Designing a nanobody against an anti-sigma factor antagonist

The target is an anti-sigma factor antagonist from an Acidobacteriota bacterium.

Target sequence: MMQLEIGEKADVRIVRVKEAKLTYPNLSAFFAEVRQLVEGGTRKLLIDLSAVTYIDSASIGCLMDIYRLMQDRGGAVKLAGVQPRVETMISMTGVHKLIDLHREEGTALEAFGPAGGGKKKGKADA

Starting nanobody, numbered sequentially rather than by an antibody scheme: QVQLVETGGGLVQPGGSLKLSCAASGSTSSIILMGWYRQAPGKQRELVATMFRNGIIESEDSVKGRFTISRDNAKNTVYLQMNSLKPEDTAVYYCNALKLGPPPRLYWGQGTQVTVSS

Structure prediction before any mutation:
């Protein structure tokens, strides 16, 4: 069974993949977990791939299925913690034109910011 | 809508060779990769090799040097040349294709049996 950690920050649901490889054997369980969150009302979904060093073609297909699920529900999905090899694999397919990729979680969370007017580089006052 | 048909499976002796074919038909213009997976009895389906549209190839370490993926873009077909076959290569071999849209989807073939036995 695929190791996932489910979290939340503000109104963003975070699914952390705790596997070094995201590959075919675990995809149905992965998708089922995401589907359950979306049916439960999730509309801002962050998938954390920071532990993932390798992804295969079937897993990219699963990410596209998640994208479609979110779009159908008026939501959005973003990827965070994307390592260079995984970024290269996804980018070769053009899927990055559908699903935003972020190297860091913080940047991905900011991208979900307030509707329309949010600043990506806004100052944080301590 | 994409249909994938695998051919070329069969019975072969250890050390032998087979060439698998996977032909894609239907709305194929947005296919961005095609590849091969296999499933041995009692095991989970695993990657063998993938060919990306830009020509980049990914393959599993256990088959490197023995299996070669290639393609004929005019026929929307990928091939898997399997050399130096071993009994552990016995499996159902499945073709897949990833289409970027519309709609974005991963497609699978029905599979073709490869049996390596003396």

All structures and binding effects described here are computed predictions, not measurements.

1. The starting nanobody is our first template, the design to beat, and it cannot be placed reliably on the target, so its contacts are unknown. With L106→F in CDR3, does it hold on as well as before? Result: No, it is predicted to hold on less well. No trustworthy pose shows why the aromatic ring fares worse, and L106 stays.

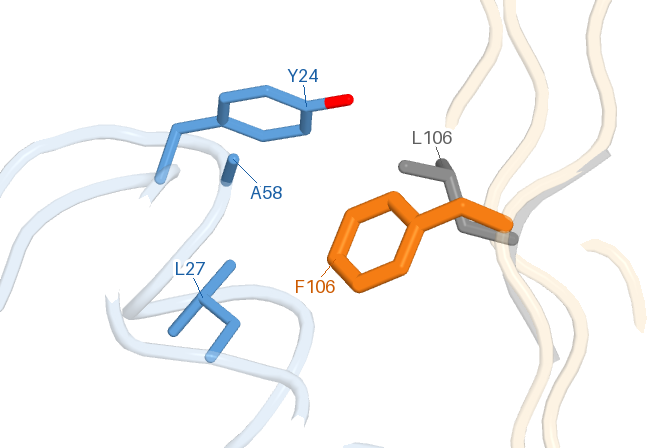
L106→F near target Y24, L27 and A58, with the old binder laid onto the new pose (old side chain gray, new orange, target residues blue). Here and below, any dashes link polar atoms that lie close in one sampled model; the text goes by what most predictions agree on, which may be fewer bonds.

2. N96→T and L100→S put small hydroxyl side chains into CDR3. How is this mutant expected to bind? Result: Likely less well than the template, which stays. Its placement is uncertain, and neither substitution can be blamed alone.

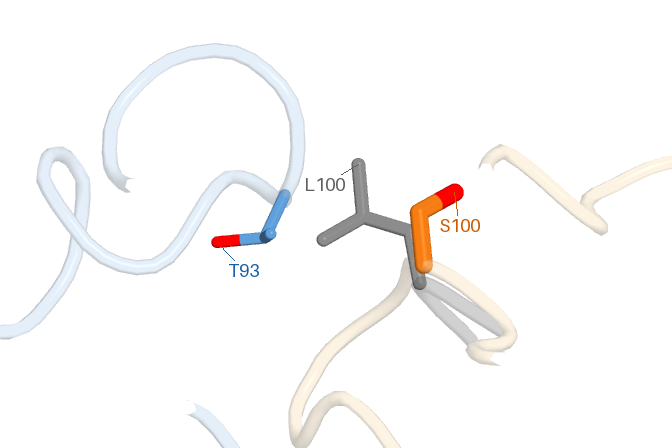
L100→S near target T93, with the old binder laid onto the new pose.

3. F52→L removes an aromatic ring from CDR2. Would that be a step backward? Result: Yes, predicted binding worsens, so F52 remains. Leucine may offer too little hydrophobic surface, though no dependable pose confirms this.

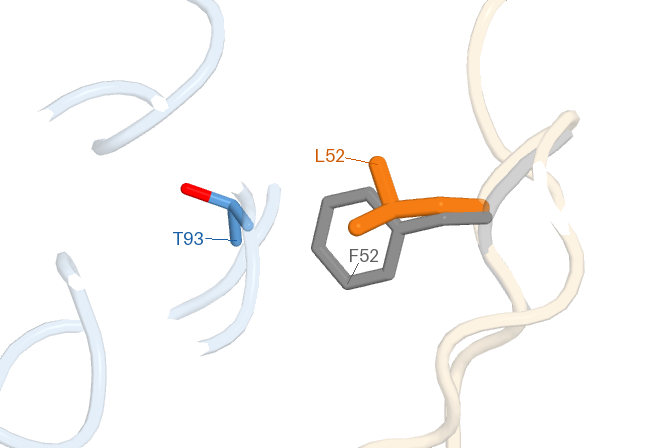
F52→L near target T93, with the old binder laid onto the new pose.

4. R105→G strips a long, positive side chain from CDR3. Is the binder improved? Result: It appears not; predicted binding hardly changes, and the template stands. The arginine seems dispensable at this stage, although the pose is still unsettled.

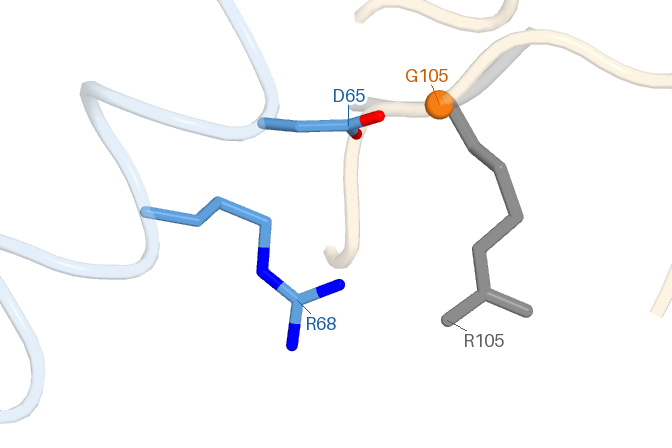
R105→G with target D65 and R68.

5. Suppose we try R105→Q, a neutral amide at the same position. Is that an upgrade? Result: No, a predicted downgrade, and R105 is retained. Glycine also removes the charge, without this penalty, so charge loss alone is an unlikely explanation.

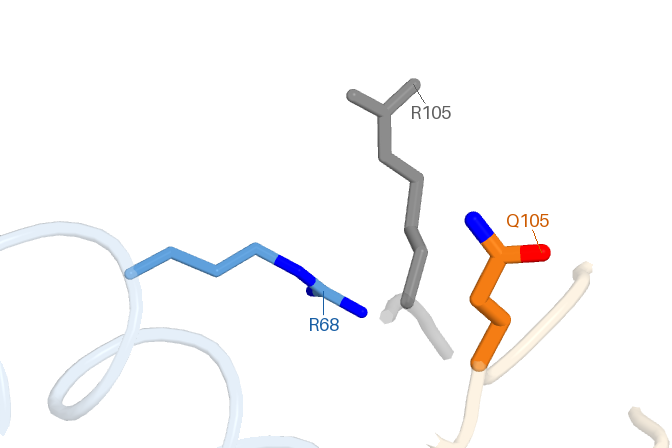
R105→Q with target R68.

6. In CDR3, L98→G removes a hydrophobic side chain, while P104→R trades a rigid ring for a flexible cation. Does the pair strengthen or weaken the complex? Result: It weakens the modelled complex and is dropped. Either substitution could loosen the loop, but there are no reliable contacts to check.

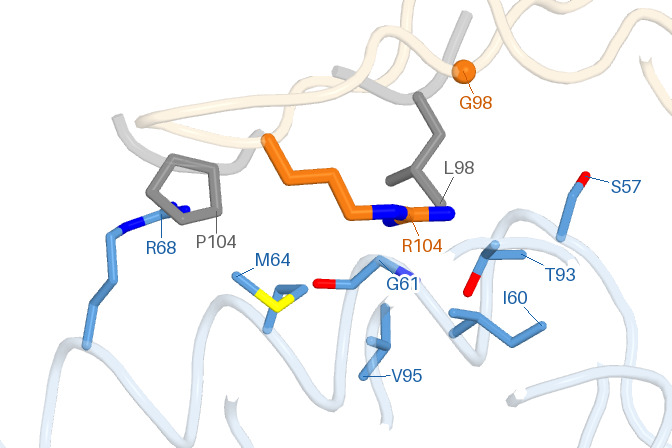
L98→G and P104→R with target residues including I60, M64, R68 and T93.

7. L106→H puts a polar ring in CDR3. Does this mutant grip as well as the template? Result: No, its predicted grip is weaker, and it is set aside. With phenylalanine also losing, the position may prefer leucine's shape to a flat ring, a tentative inference without a settled pose.

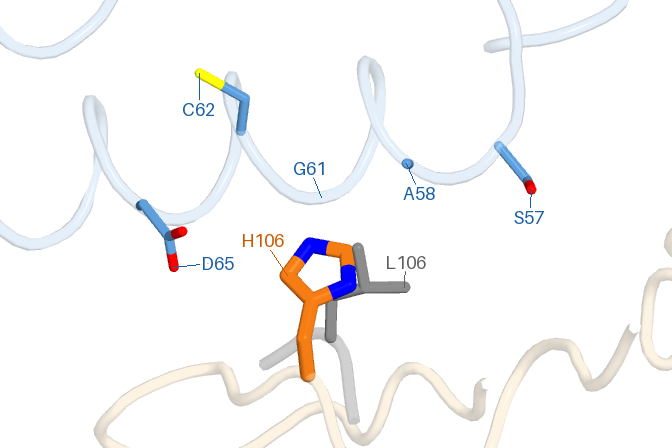
L106→H with target S57, A58, G61, C62 and D65.

8. N96→K adds a positive charge at the base of CDR3. What is the expected effect on binding? Result: Likely impaired relative to the template, so N96 stays. The mutant's placement is too uncertain to supply a reason.

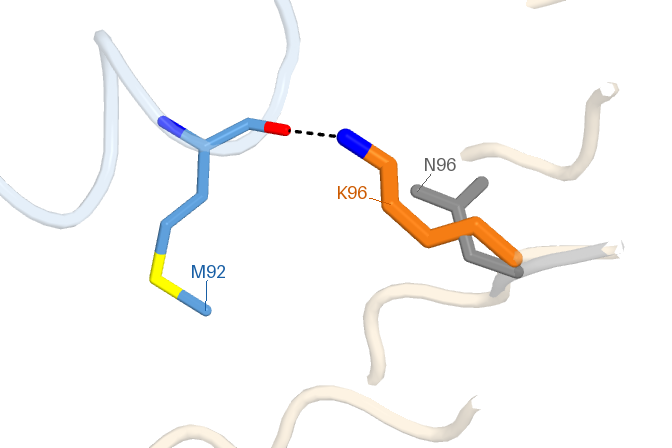
N96→K near target M92, with the old binder laid onto the new pose.

9. E58→F replaces a CDR2 acid with an aromatic ring. Would this set the binder back? Result: Yes, computed binding worsens, and E58 is kept. The carboxylate may be useful, though this mutant offers no firm contacts to judge by.

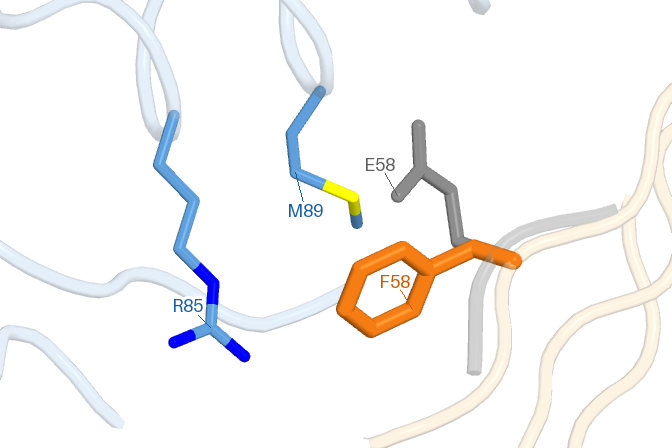
E58→F near target R85 and M89, with the old binder laid onto the new pose.

10. T28→I makes CDR1 more hydrophobic, and I56→V trims a CDR2 side chain; neither old residue has known contacts. Is the binder improved? Result: It appears so; predicted binding improves, and this mutant becomes the template. It now adopts a credible pose, with binder V56 against target M92 and binder I28 making no lasting contact. Valine may fit better beside the methionine, but neither substitution is tested alone.

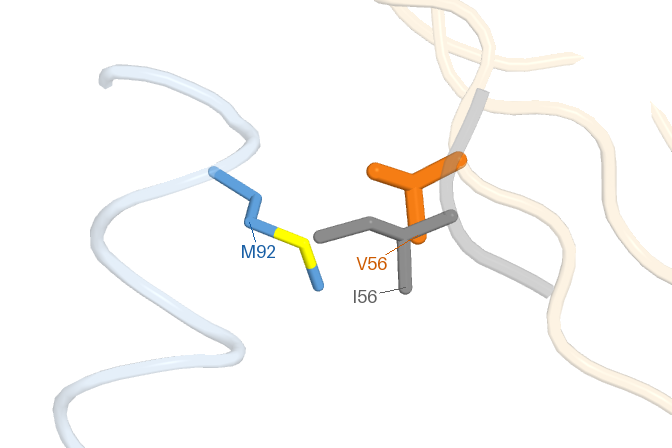
I56→V with target M92.

11. Binder E58 rests against target M89 in the new template. Suppose we shorten it with E58→D: is that an upgrade? Result: No, a predicted downgrade, and the template stays. The pose becomes uncertain again. Since aspartate keeps the charge and phenylalanine supplies bulk, yet both lose, the site probably needs glutamate's combination of reach and charge.

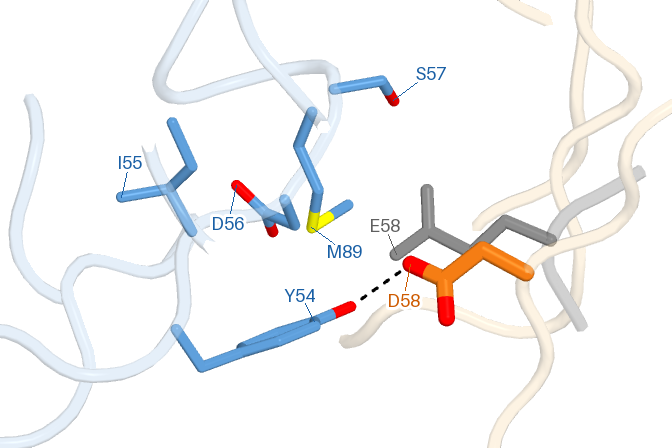
E58→D with target residues including Y54, D56 and M89.

12. Binder I57, in CDR2, has no consistent contact with the target. Does I57→T strengthen or weaken the complex? Result: It greatly weakens the predicted complex and is discarded. No clear pose survives. Direct contacts do not explain this; isoleucine may support the loop that presents V56 and E58.

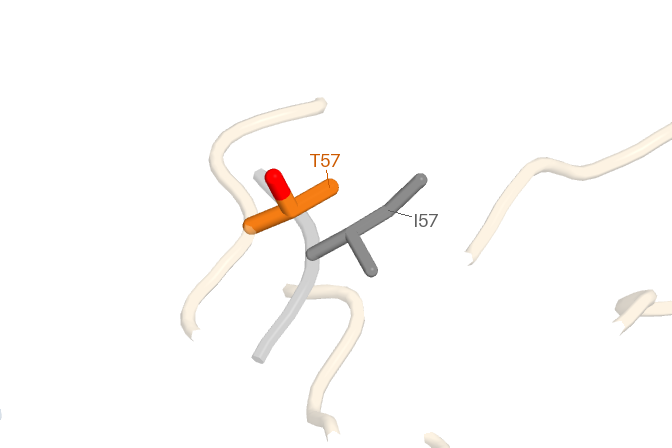
I57→T, with no target residue close enough to draw.

13. Binder F52 lies against target M92 and T93, and binder P104 against target M64, Y67 and R68. With F52→M and P104→D, does the nanobody hold on as well? Result: No, it is predicted to hold on far less well, so both old residues remain. The mutant has no dependable pose. Losing either ring could spoil the packing, whatever attraction aspartate might have for target R68.

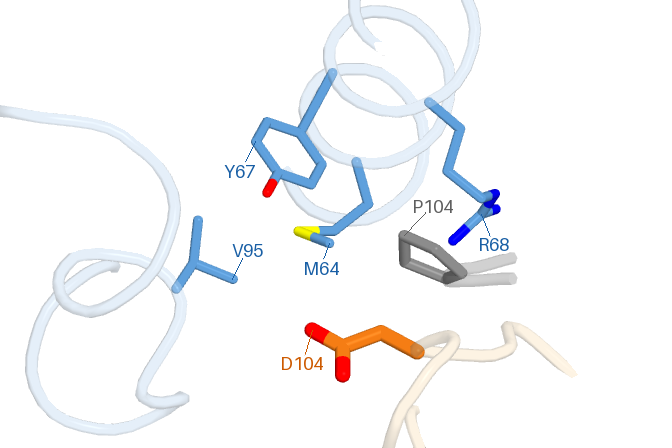
P104→D with target M64, Y67, R68 and V95.

14. Binder L98 touches the hydrophobic target residues I60 and M64. What should we expect from L98→F? Result: Binding is predicted to be impaired, and the template is unchanged. The new contacts are uncertain, but the ring may be too bulky to sit against this helix.

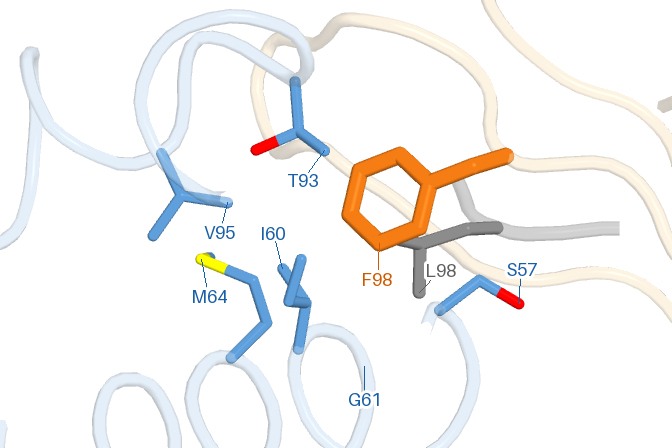
L98→F with target residues including I60, M64, T93 and V95.

15. Binder T50, in CDR2, just grazes target S57, while binder L100 nestles against the target's V95 and L98. Would T50→L with L100→M be a step backward? Result: Yes, predicted binding worsens sharply, and neither is kept. The binder loses its defined placement. Crowding at position 50 or a poorer hydrophobic fit at 100 could be responsible.

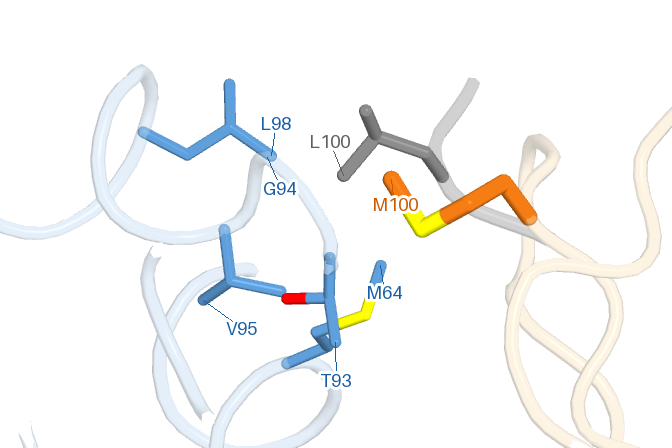
L100→M with target M64, T93, G94, V95 and L98.

16. Binder I32, in CDR1, sits against target T93. Is the binder improved by I32→T? Result: It appears so, by a large predicted margin, and this mutant becomes the template. T32 keeps that contact and adds a hydrogen bond to the backbone of target T93. Elsewhere, binder L106 gains contact with target G61, while binder L98 loses target M64. Threonine probably suits the site because it retains a branched shape while giving the target backbone a polar partner.

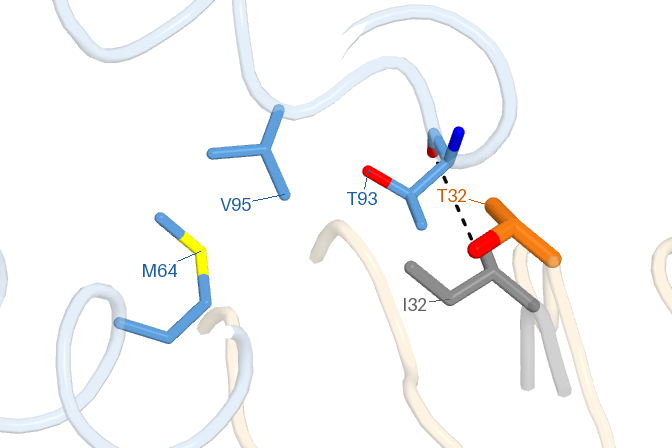
I32→T with target M64, T93 and V95.

17. Binder G101, in CDR3, makes no persistent target contact. Does G101→S strengthen or weaken the complex? Result: It strengthens the modelled complex and is carried forward. S101 has no steady contact either, but the binder's framework residue Y37 gains a hydrogen bond to the backbone of target S57. The benefit may be indirect, with serine restricting the loop and adjusting how the nanobody sits.

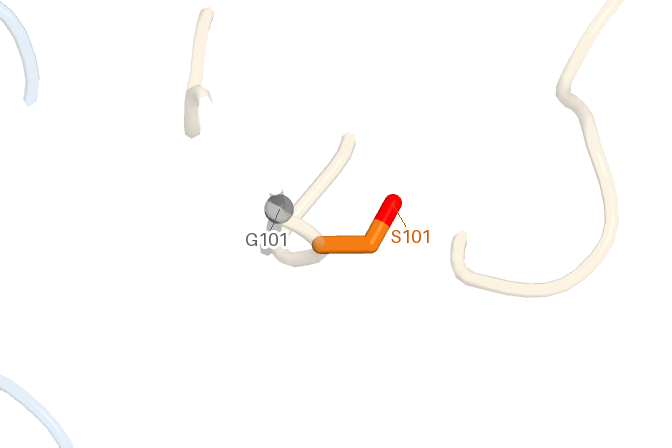
G101→S, with no target residue close enough to draw.

The best design carries T28→I, I32→T, I56→V and G101→S. It has a confidently modelled interface and is predicted to bind far better than the starting nanobody.

Final sequence: QVQLVETGGGLVQPGGSLKLSCAASGSISSITLMGWYRQAPGKQRELVATMFRNGVIESEDSVKGRFTISRDNAKNTVYLQMNSLKPEDTAVYYCNALKLSPPPRLYWGQGTQVTVSS

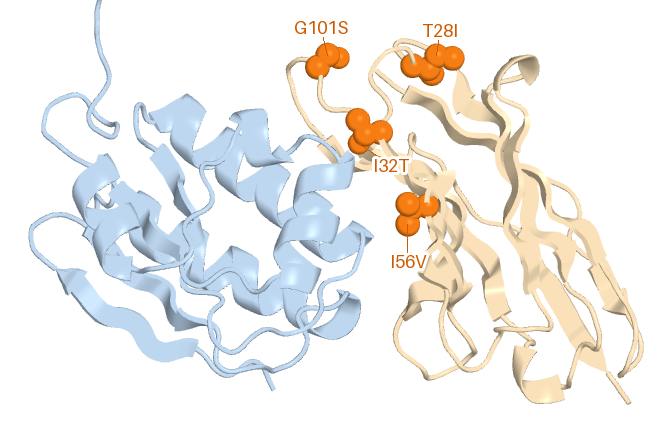
The final complex, with the target pale blue, the binder pale orange and side chains that differ from the start as orange spheres.

What does this target want from a binder? The predictions favor closely fitted hydrophobic side chains against its methionine-rich helices. Aromatic binder F52 covers target M89, M92 and T93, with compact V56 also on target M92. Binder P104 fits against target M64, Y67, R68 and L98, and its backbone hydrogen-bonds to R68. The binder's leucines at 98 and 100 end up against target T93 and G94, respectively, and its L106 against target A58 and G61.

The predictions also favor well-placed polar groups: a small hydroxyl side chain at binder position 32 for the backbone of target T93, and glutamate at 58 for a salt bridge to target R85. The framework contributes too, although it is not varied here: binder Y37 hydrogen-bonds to target D56, S57 and A58, and binder W108 lies against target Y24 and A58.

Away from direct contact, the models prefer isoleucine at binder position 57 and serine at 101. They disfavor rings at 98 or 106, a shorter acid or an aromatic at 58, leucine at 52, lysine at 96 and glutamine at 105. Substitutions at 50, 100 and 104 also warrant caution, though that evidence comes only from double mutants.